Target, a bacterial helix-turn-helix protein: MTYSPWTYWPIYANHNSTMRNDLCTIARFVLKKQRALLKISQEDLADRCQLDRTYISGFERGVRNISLNSLDKIIHGLGLTYEDFFNLCLQDFEENK

Starting design, a 91-residue minibinder: DDDLDEDFEEAVDAIFSLPEKEFEELLEAVAKSVRSEKKKETAEAFLEYMREMRRKGKKEKFKETVKKVGPLAILFIFYLYLLYKRRKRNQ

Co-folded model of the target and the binder:
């Protein structure tokens, strides 16, 4: 059996990851970096997203999972389009390879 | 508690249930949005696999394969789903 090119994507990702760990890790890196570039606090971001600061802190520390709905709120709270966020995630993988 | 595994199941179910026209428009929008030249061919191949599995009625096999392949494939599914949800809000 041969795999199409997209089945080699895991070669560029963390080998021991689960779906939750991999996506949260990618999202965490991208979104934390974007918050830092805007120079806003975790509390300010939480207010923008209508989430608790401890939710943002726990996500950024890697000690809690997030839902897609919460991810959507954070993307919007950082002023990103879905296209911006998606391409930032792709860019970060390329840079880390 | 919130769980991306449940979100993934919901996303695939919703996307695969779209009428053919909406499904193709969504996939085309994502394909056009990929700016990484290194990833463009791979992304298009993934979307073509998605079309094939939908056409063959193999949604559950598609889910299993994507979970094993890794995070970028899953990220594509969530991107598709976020766009889908935005379109429904704007209707």
């Amino acid at each position: 059996m041969t795999y199409s090119p997209w089945t080699y994507w895991p070669i560029y990702a963390n080998h021991n990851s689960t779906m939750r760990n991999d996506l949260c890790t990618i999202a965490r890196f991208v979104l934390k970096k974007q918050r830092a570039l805007l120079k806003i606090s975790q509390e300010d971001l939480a207010d923008r997203c209508q989430l608790d600061r401890t939710y943002i802190s726990g996500f950024e520390r890697g000690v809690r999972n997030i839902s897609l709905n919460s991810l959507d709120k954070i993307i919007h709270g950082l002023g990103l389009t879905y296209e911006d966020f998606f391409n930032l995630c792709l860019q970060d993988f390329e840079e880390n390879k | 508690d919130d769980d991306l595994d449940e979100d993934f199941e919901e996303a695939v179910d919703a996307i695969f249930s779209l009428p053919e026209k909406e499904f193709e428009e969504l996939l085309e929008a994502v394909a056009k949005s990929v700016r990484s030249e290194k990833k463009k061919e791979t992304a298009e191949a993934f979307l073509e696999y998605m079309r094939e599995m939908r056409r063959k009625g193999k949604k559950e096999k598609f889910k299993e394969t994507v979970k094993k392949v890794g995070p970028l494939a899953i990220l594509f599914i969530f991107y598709l789903y976020l766009l889908y949800k935005r379109r429904k809000r704007n209707q």

The site is mostly helical and largely hydrophobic. Binder helix 5 lies across target Leu23, Leu68, Tyr82 and Phe86, while binder helices 3 and 4 gather around target Trp6, with Trp9 alongside. Binder helix 1 also reaches target Leu23 and Leu68. The target's Asp72, Glu83, Asn87 and Glu94 offer polar partners.

All structures here are model-generated, and every effect on binding is predicted from them rather than measured. Each candidate places a mutation in the incumbent, the best binder so far.

Candidate 1 is p.Val69Asn, in helix 4, where valine rests against target Trp6. Predicted binding is essentially unchanged, and the starting design remains the incumbent. Asparagine still meets target Trp6 and also reaches Pro10. The position seems able to accommodate a small polar side chain, though the amide finds no hydrogen bond to the target.

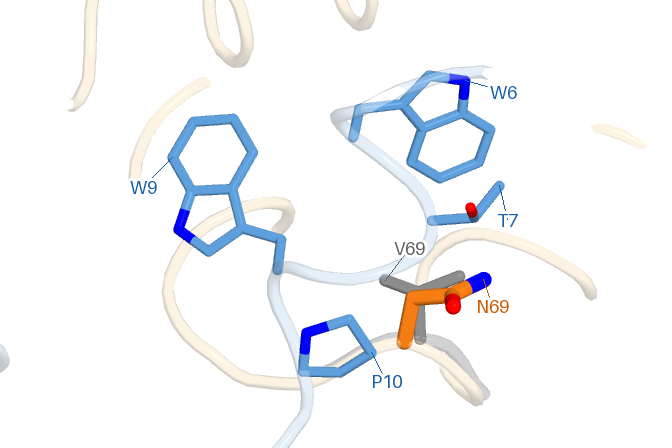
Binder p.Val69Asn beside target Trp6, Trp9 and Pro10, with the old side chain gray, the new one orange and target residues blue. In every panel, a dashed line is a polar contact in that particular model; the discussion ignores those that don't recur across predictions.

Candidate 2 carries p.Tyr49Ile. This helix 3 tyrosine also leans on target Trp6. The mutation is expected to enhance affinity, and the candidate becomes the incumbent. Isoleucine touches both Pro5 and Trp6 of the target, and binder Phe62 and Val66 now close around that tryptophan. Farther away, binder Val34 gains target Phe86 while binder Leu72 loses target Leu90. A more compact side chain probably lets helices 3 and 4 settle more snugly against the indole.

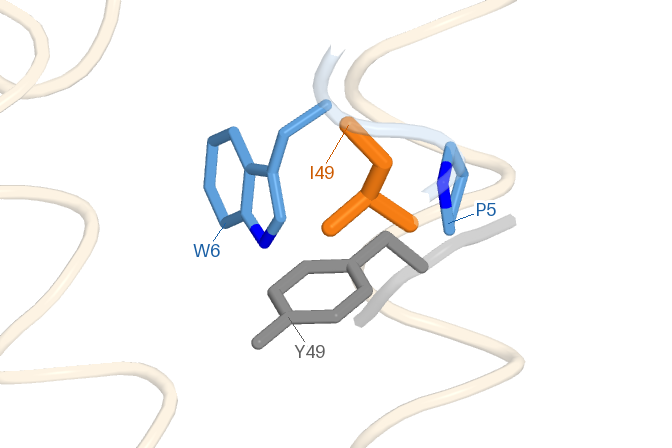
Binder p.Tyr49Ile next to target Pro5 and Trp6.

In candidate 3, p.Leu72Val shortens a helix 5 residue that contacts target Trp9 and Phe93. It is predicted to impair binding, so leucine stays. Valine keeps both aromatic partners, but binder Val34 leaves target Phe86, binder Ser36 loses its hydrogen bond to target Glu94, and binder Arg89 loses its salt bridge to target Asp72. Binder Asp2 does pick up target Ser67. The binder may shift to keep the shorter side chain in contact, at a cost elsewhere.

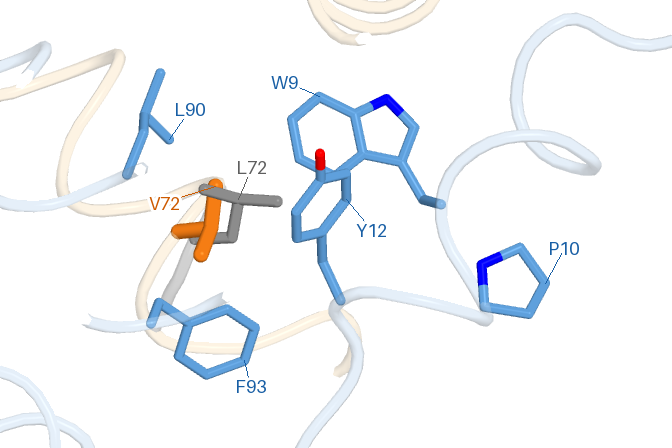
Binder p.Leu72Val among target Trp9, Tyr12, Leu90 and Phe93.

Candidate 4, p.Leu75Phe, changes a leucine one turn along helix 5 that sits against target Phe86 and Cys89. Reduced affinity is expected, and the incumbent stands. The ring retains target Cys89 and reaches Leu23 but gives up Phe86. A broad, rigid ring likely fits this space less well than an aliphatic side chain.

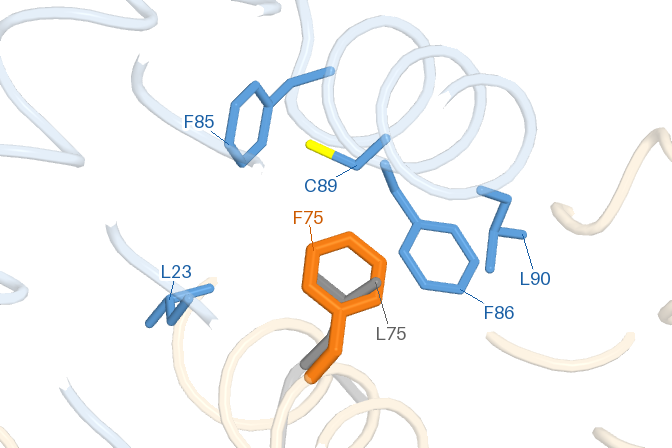
Binder p.Leu75Phe with target Leu23, Phe86 and Cys89.

Candidate 5 introduces p.Lys85Arg in helix 5, where lysine donates a hydrogen bond to target Asn69. Binding is predicted to improve, making this the new incumbent. Arginine preserves that bond and adds a salt bridge to target Asp72. Since the charge is the same, the benefit probably comes from geometry: the longer side chain and its wide guanidinium group can serve both partners at once.

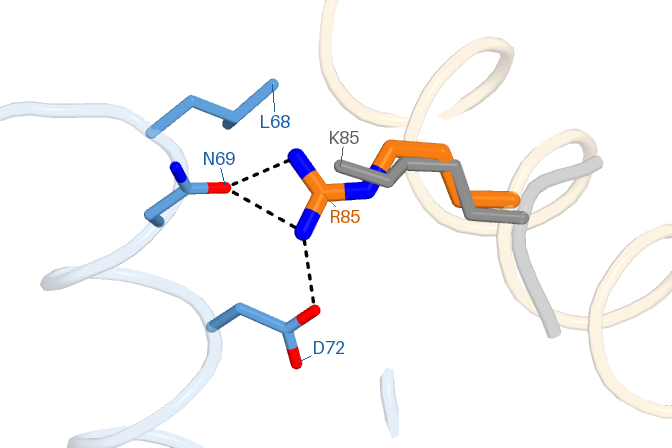
Binder p.Lys85Arg near target Leu68, Asn69 and Asp72.

Candidate 6 is p.Leu82Ile. The helix 5 leucine nestles among target Leu68, Asp72 and Tyr82. The swap is expected to reduce affinity sharply and is dropped. Isoleucine holds only target Tyr82, and the salt bridge from binder Arg85 to target Asp72 disappears. New contacts from binder Arg35 to target Glu83 and binder Pro71 to target Arg20 do not compensate. Branching next to the backbone apparently leaves too little bulk at the tip to fill this patch.

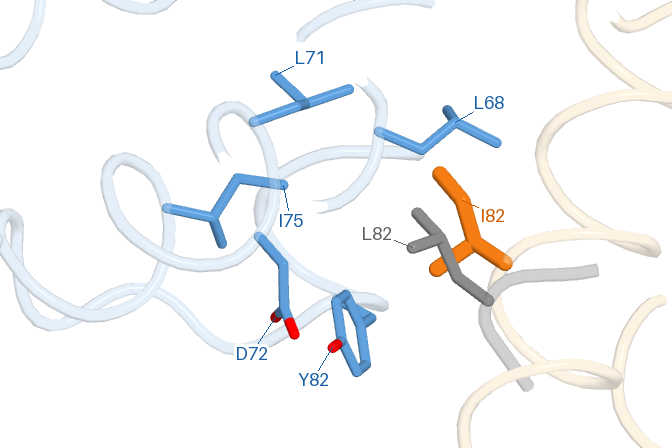
Binder p.Leu82Ile facing target Leu68, Asp72 and Tyr82.

Candidate 7 makes the same exchange elsewhere, p.Leu75Ile. In the current incumbent, this leucine touches target Phe86, Cys89 and Phe93. The prediction is neutral, and leucine is kept. Isoleucine contacts target Ile26, Phe86 and Cys89, and a backbone hydrogen bond appears between binder Thr42 and target Trp9. Unlike phenylalanine, it preserves both leucine's volume and the contact with target Phe86, which may be why it is tolerated.

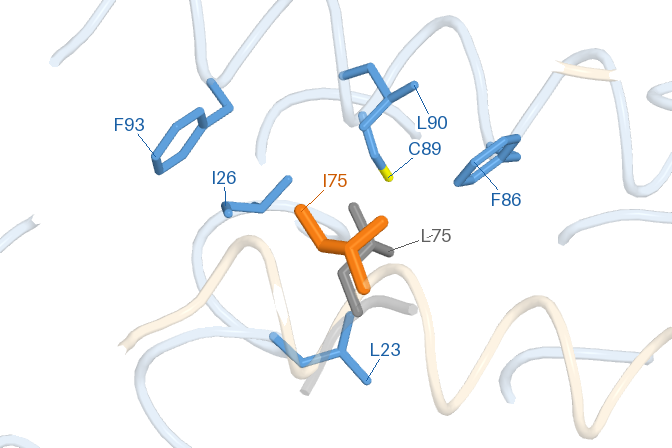
Binder p.Leu75Ile amid target Ile26, Phe86, Cys89 and Phe93.

With p.Ala45Pro, candidate 8 alters a helix 3 alanine that only grazes target Tyr8. This is predicted to impair binding and is not carried forward. Proline has no consistent partner on the target, and binder Ser33 and Arg35 lose their backbone hydrogen bonds to target Asn87, along with the arginine's packing there. Proline cannot donate a helical hydrogen bond, so it plausibly distorts helix 3 and displaces the preceding loop.

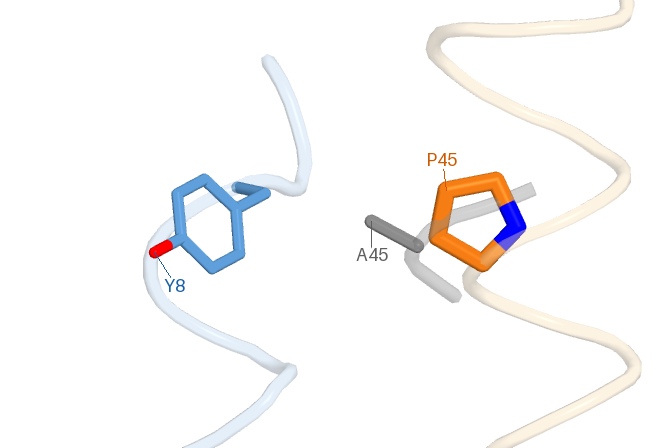
Binder p.Ala45Pro beside target Tyr8.

Candidate 9 carries p.Lys39Met, early in helix 3, where lysine makes only glancing contact with target Leu90, Phe93 and Glu94. It is expected to enhance affinity and takes over as incumbent. Methionine settles against all of them. Binder Leu75 also gains target Leu23, while binder Pro71 loses target Phe93. Despite the nearby glutamate, this patch is mainly nonpolar, and a flexible, uncharged chain likely covers it without the cost of desolvating an amine.

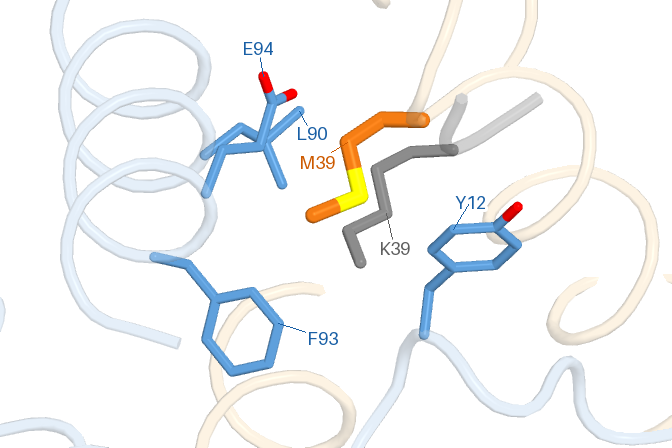
Binder p.Lys39Met with target Leu90, Phe93 and Glu94.

Candidate 10, p.Arg86Glu, reverses the charge of a helix 5 residue that lies on target Tyr82 and pairs with target Glu83. Expected affinity holds level, so arginine remains. Glutamate keeps the tyrosine contact, and binder Arg35 takes up the salt bridge to target Glu83, which binder Ser33 now touches too. That handover may offset the lost pairing.

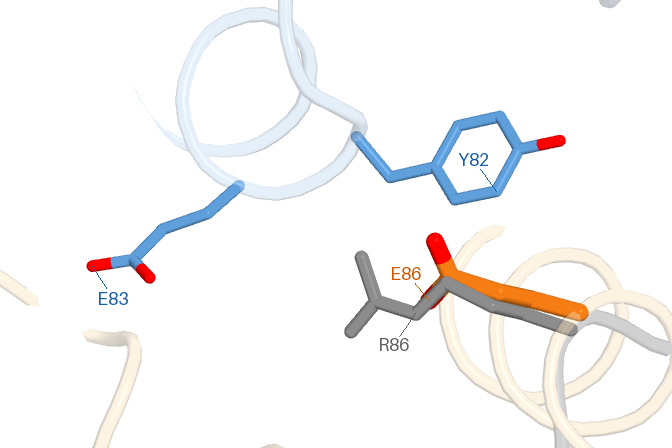
Binder p.Arg86Glu next to target Tyr82 and Glu83.

In candidate 11, p.Ala73Gly removes a helix 5 methyl group that has no persistent target contact. No real change in binding is predicted, and the incumbent stays. Glycine just brushes target Trp9, while binder Met39 loses target Phe93. The methyl seems to contribute little to the interface.

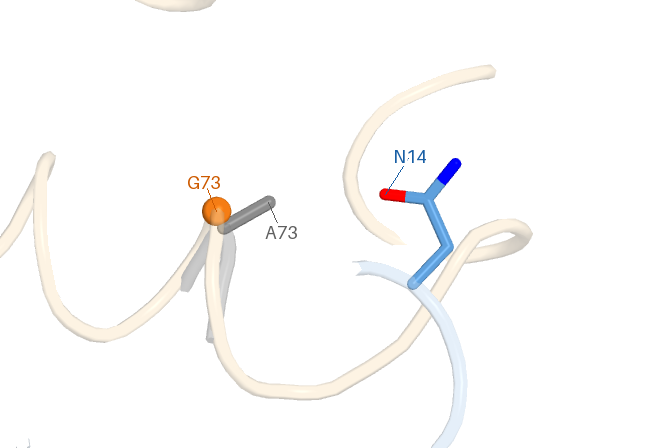
Binder p.Ala73Gly near target Asn14.

Candidate 12 is p.Leu47Val, at a helix 3 position without a steady partner on the target. It leaves predicted affinity about where it is and is set aside. Valine does not engage the target either, which probably accounts for the result. Binder Phe46 slips off target Trp6 and binder Lys38 nears the like-charged target Lys97, with no evident net cost.

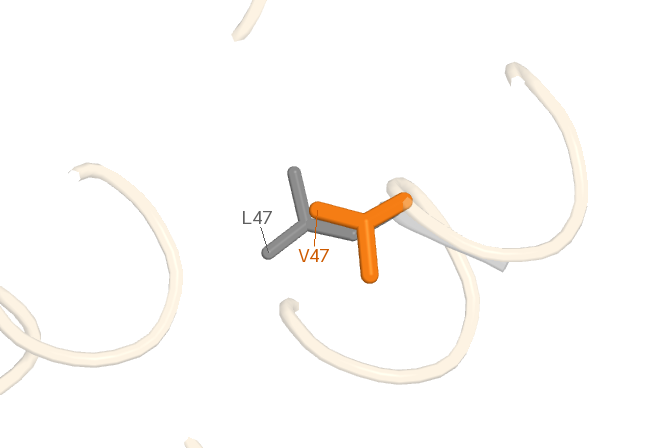
Binder p.Leu47Val, with no target residue close enough to draw.

Candidate 13 brings p.Leu82Phe to the leucine that contacts target Leu68, Asp72 and Tyr82. Binding is predicted to be much the same, and leucine is retained. Phenylalanine keeps those partners and extends to target Leu71 and Ile75, but binder Leu83 loses target Tyr82 and binder Arg85 loses target Leu68. The ring appears to have the reach that isoleucine lacks, with its extra contacts balanced by its neighbors' losses.

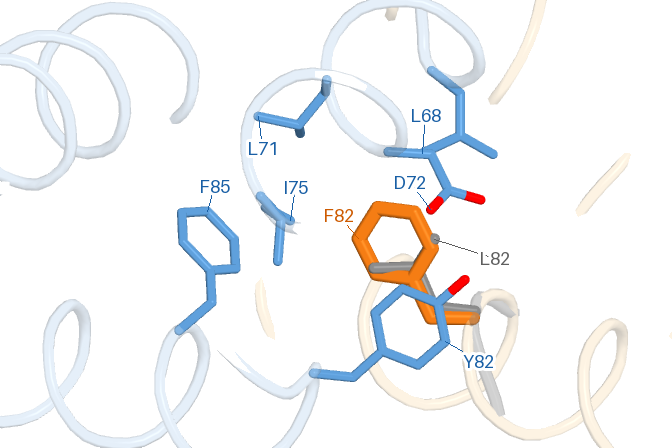
Binder p.Leu82Phe among target Leu68, Leu71, Asp72, Ile75 and Tyr82.

Candidate 14, p.Tyr79Ile, replaces a helix 5 tyrosine spanning target Tyr82, Glu83 and Phe86. The expected effect on affinity is negligible, leaving the incumbent in place. Isoleucine holds the aromatic partners but not the glutamate. Binder Ser33 moves from target Phe86 to Glu83, and binder Val30 gains target Phe86. Hydrophobic cover may matter more here than the tyrosine ring itself.

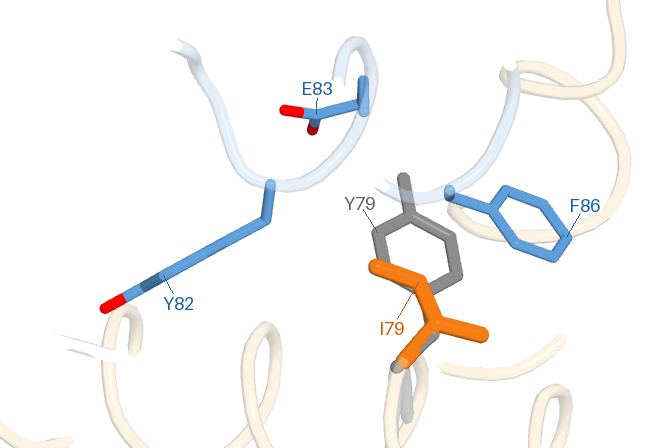
Binder p.Tyr79Ile alongside target Tyr82, Glu83 and Phe86.

Candidate 15 carries p.Lys38Leu in helix 3, where lysine lies against target Glu94. Predicted binding neither improves nor suffers appreciably, so lysine stays. Leucine makes the same contact. The lysine forms no salt bridge there in the model, which may explain why its charge is dispensable.

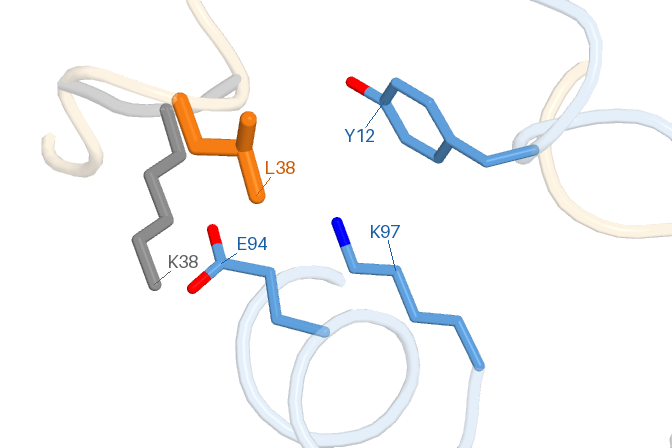
Binder p.Lys38Leu near target Tyr12, Glu94 and Lys97.

In candidate 16, p.Val30Leu lengthens a helix 2 side chain that skims target Phe86. Affinity is expected to stay similar, and the mutation is not kept. Leucine makes fuller contact with the ring, but binder Leu75 and Tyr79 already cover it, so there is perhaps little left to gain.

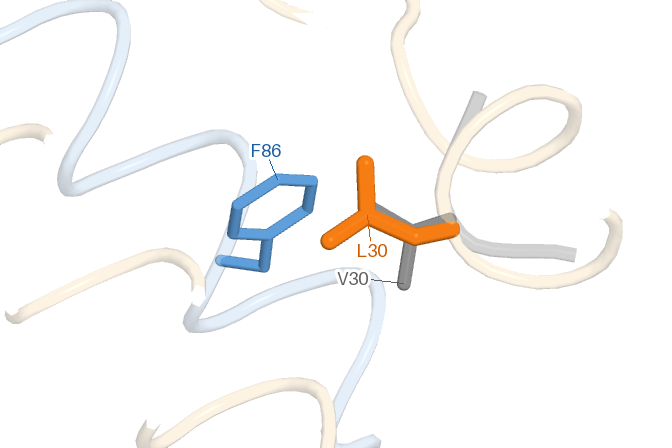
Binder p.Val30Leu beside target Phe86.

Candidate 17 is p.Val69Phe. In the incumbent, this helix 4 valine meets target Trp6 and Trp9. The prediction shows no clear difference in binding, and valine remains. Phenylalanine rests on target Trp9 and Pro10, while target Trp6 gains binder Met53 but loses binder Phe46 and Phe62. The added bulk seems to rearrange the packing without tightening it.

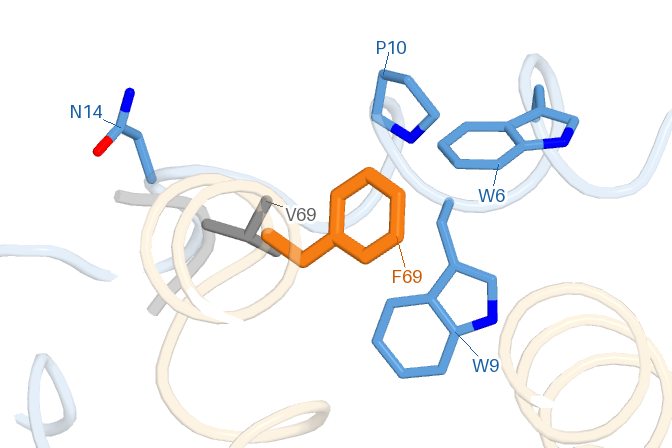
Binder p.Val69Phe with target Trp6, Trp9 and Pro10.

Candidate 18, p.Ala73Val, enlarges the helix 5 alanine that lacks any lasting target contact. It is predicted to be neutral for binding, and the incumbent holds. Valine reaches target Trp9 as binder Phe46 loses target Trp6, possibly an even trade. Taken with the glycine variant, this suggests a position indifferent among small residues.

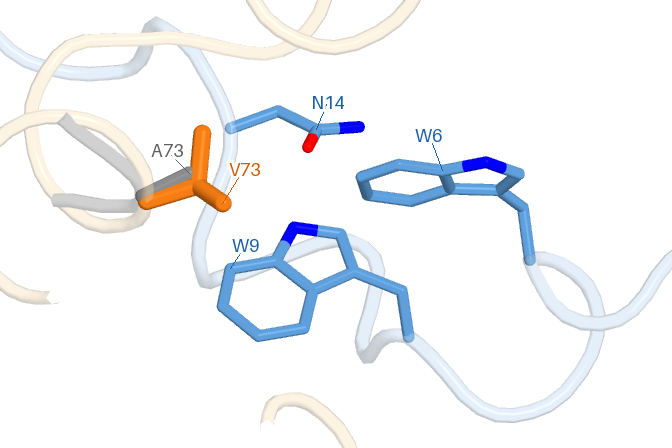
Binder p.Ala73Val near target Trp6, Trp9 and Asn14.

Candidate 19 introduces p.Arg35Tyr in the loop between helices 2 and 3. Arginine forms a salt bridge with target Asp84 and lies against target Asn87, to which its backbone is hydrogen bonded. Expected affinity is about equal, so arginine is kept. Tyrosine gives up the salt bridge but preserves the interactions with target Asn87, suggesting that the loop's placement matters more than this charge.

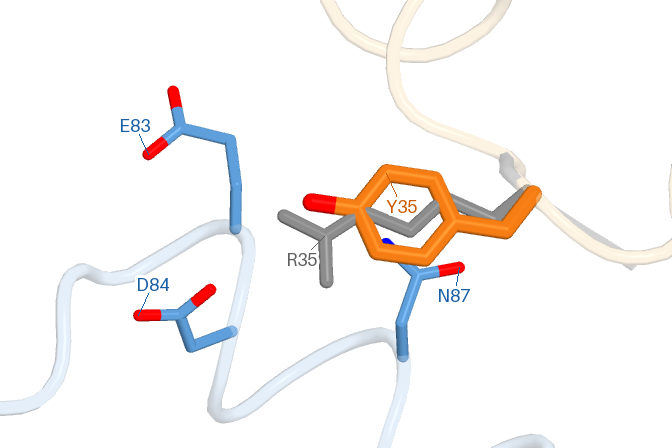
Binder p.Arg35Tyr next to target Glu83, Asp84 and Asn87.

The best design overall is candidate 9, which carries p.Lys39Met/p.Tyr49Ile/p.Lys85Arg. Together these mutations are predicted to improve binding greatly over the start, and the interface is modelled with confidence.

Final design: DDDLDEDFEEAVDAIFSLPEKEFEELLEAVAKSVRSEKMKETAEAFLEIMREMRRKGKKEKFKETVKKVGPLAILFIFYLYLLYRRRKRNQ

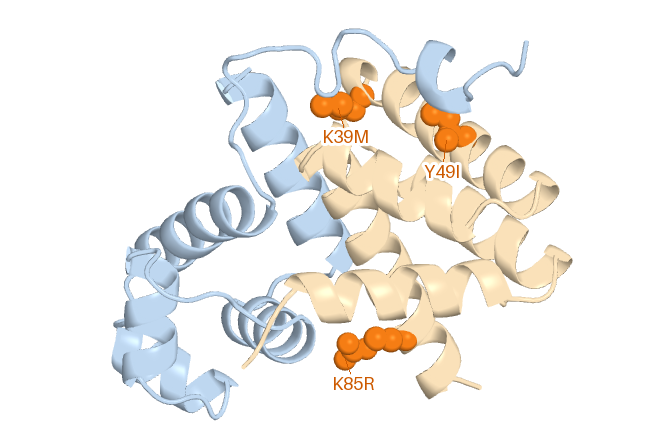
The whole final complex, with the target pale blue, the binder pale orange and side chains that differ from the start as orange spheres.

Against this target, the predictions favor a closely fitted hydrophobic face on binder helix 5. That means leucine at position 72 against target Trp9 and Phe93, leucine or isoleucine at 75 against target Phe86 and Cys89, and leucine or phenylalanine at 82 to span target Leu68, Asp72 and Tyr82. On binder helix 3, they favor a compact aliphatic residue at 49 beside target Pro5 and Trp6, and methionine at 39 over target Leu90 and Phe93. The favored polar contacts are binder Arg85 linking target Asn69 and Asp72, and the backbone of binder residues 33 and 35 bonding to target Asn87.

The changes to avoid in the binder, by these predictions, are shortening position 72 to valine, placing phenylalanine at 75 or beta-branched isoleucine at 82, and putting proline into helix 3 at 45. Extra bulk at binder positions 30, 69 and 73 brings no predicted gain, and the positive charges at 35, 38 and 86 each appear replaceable on their own.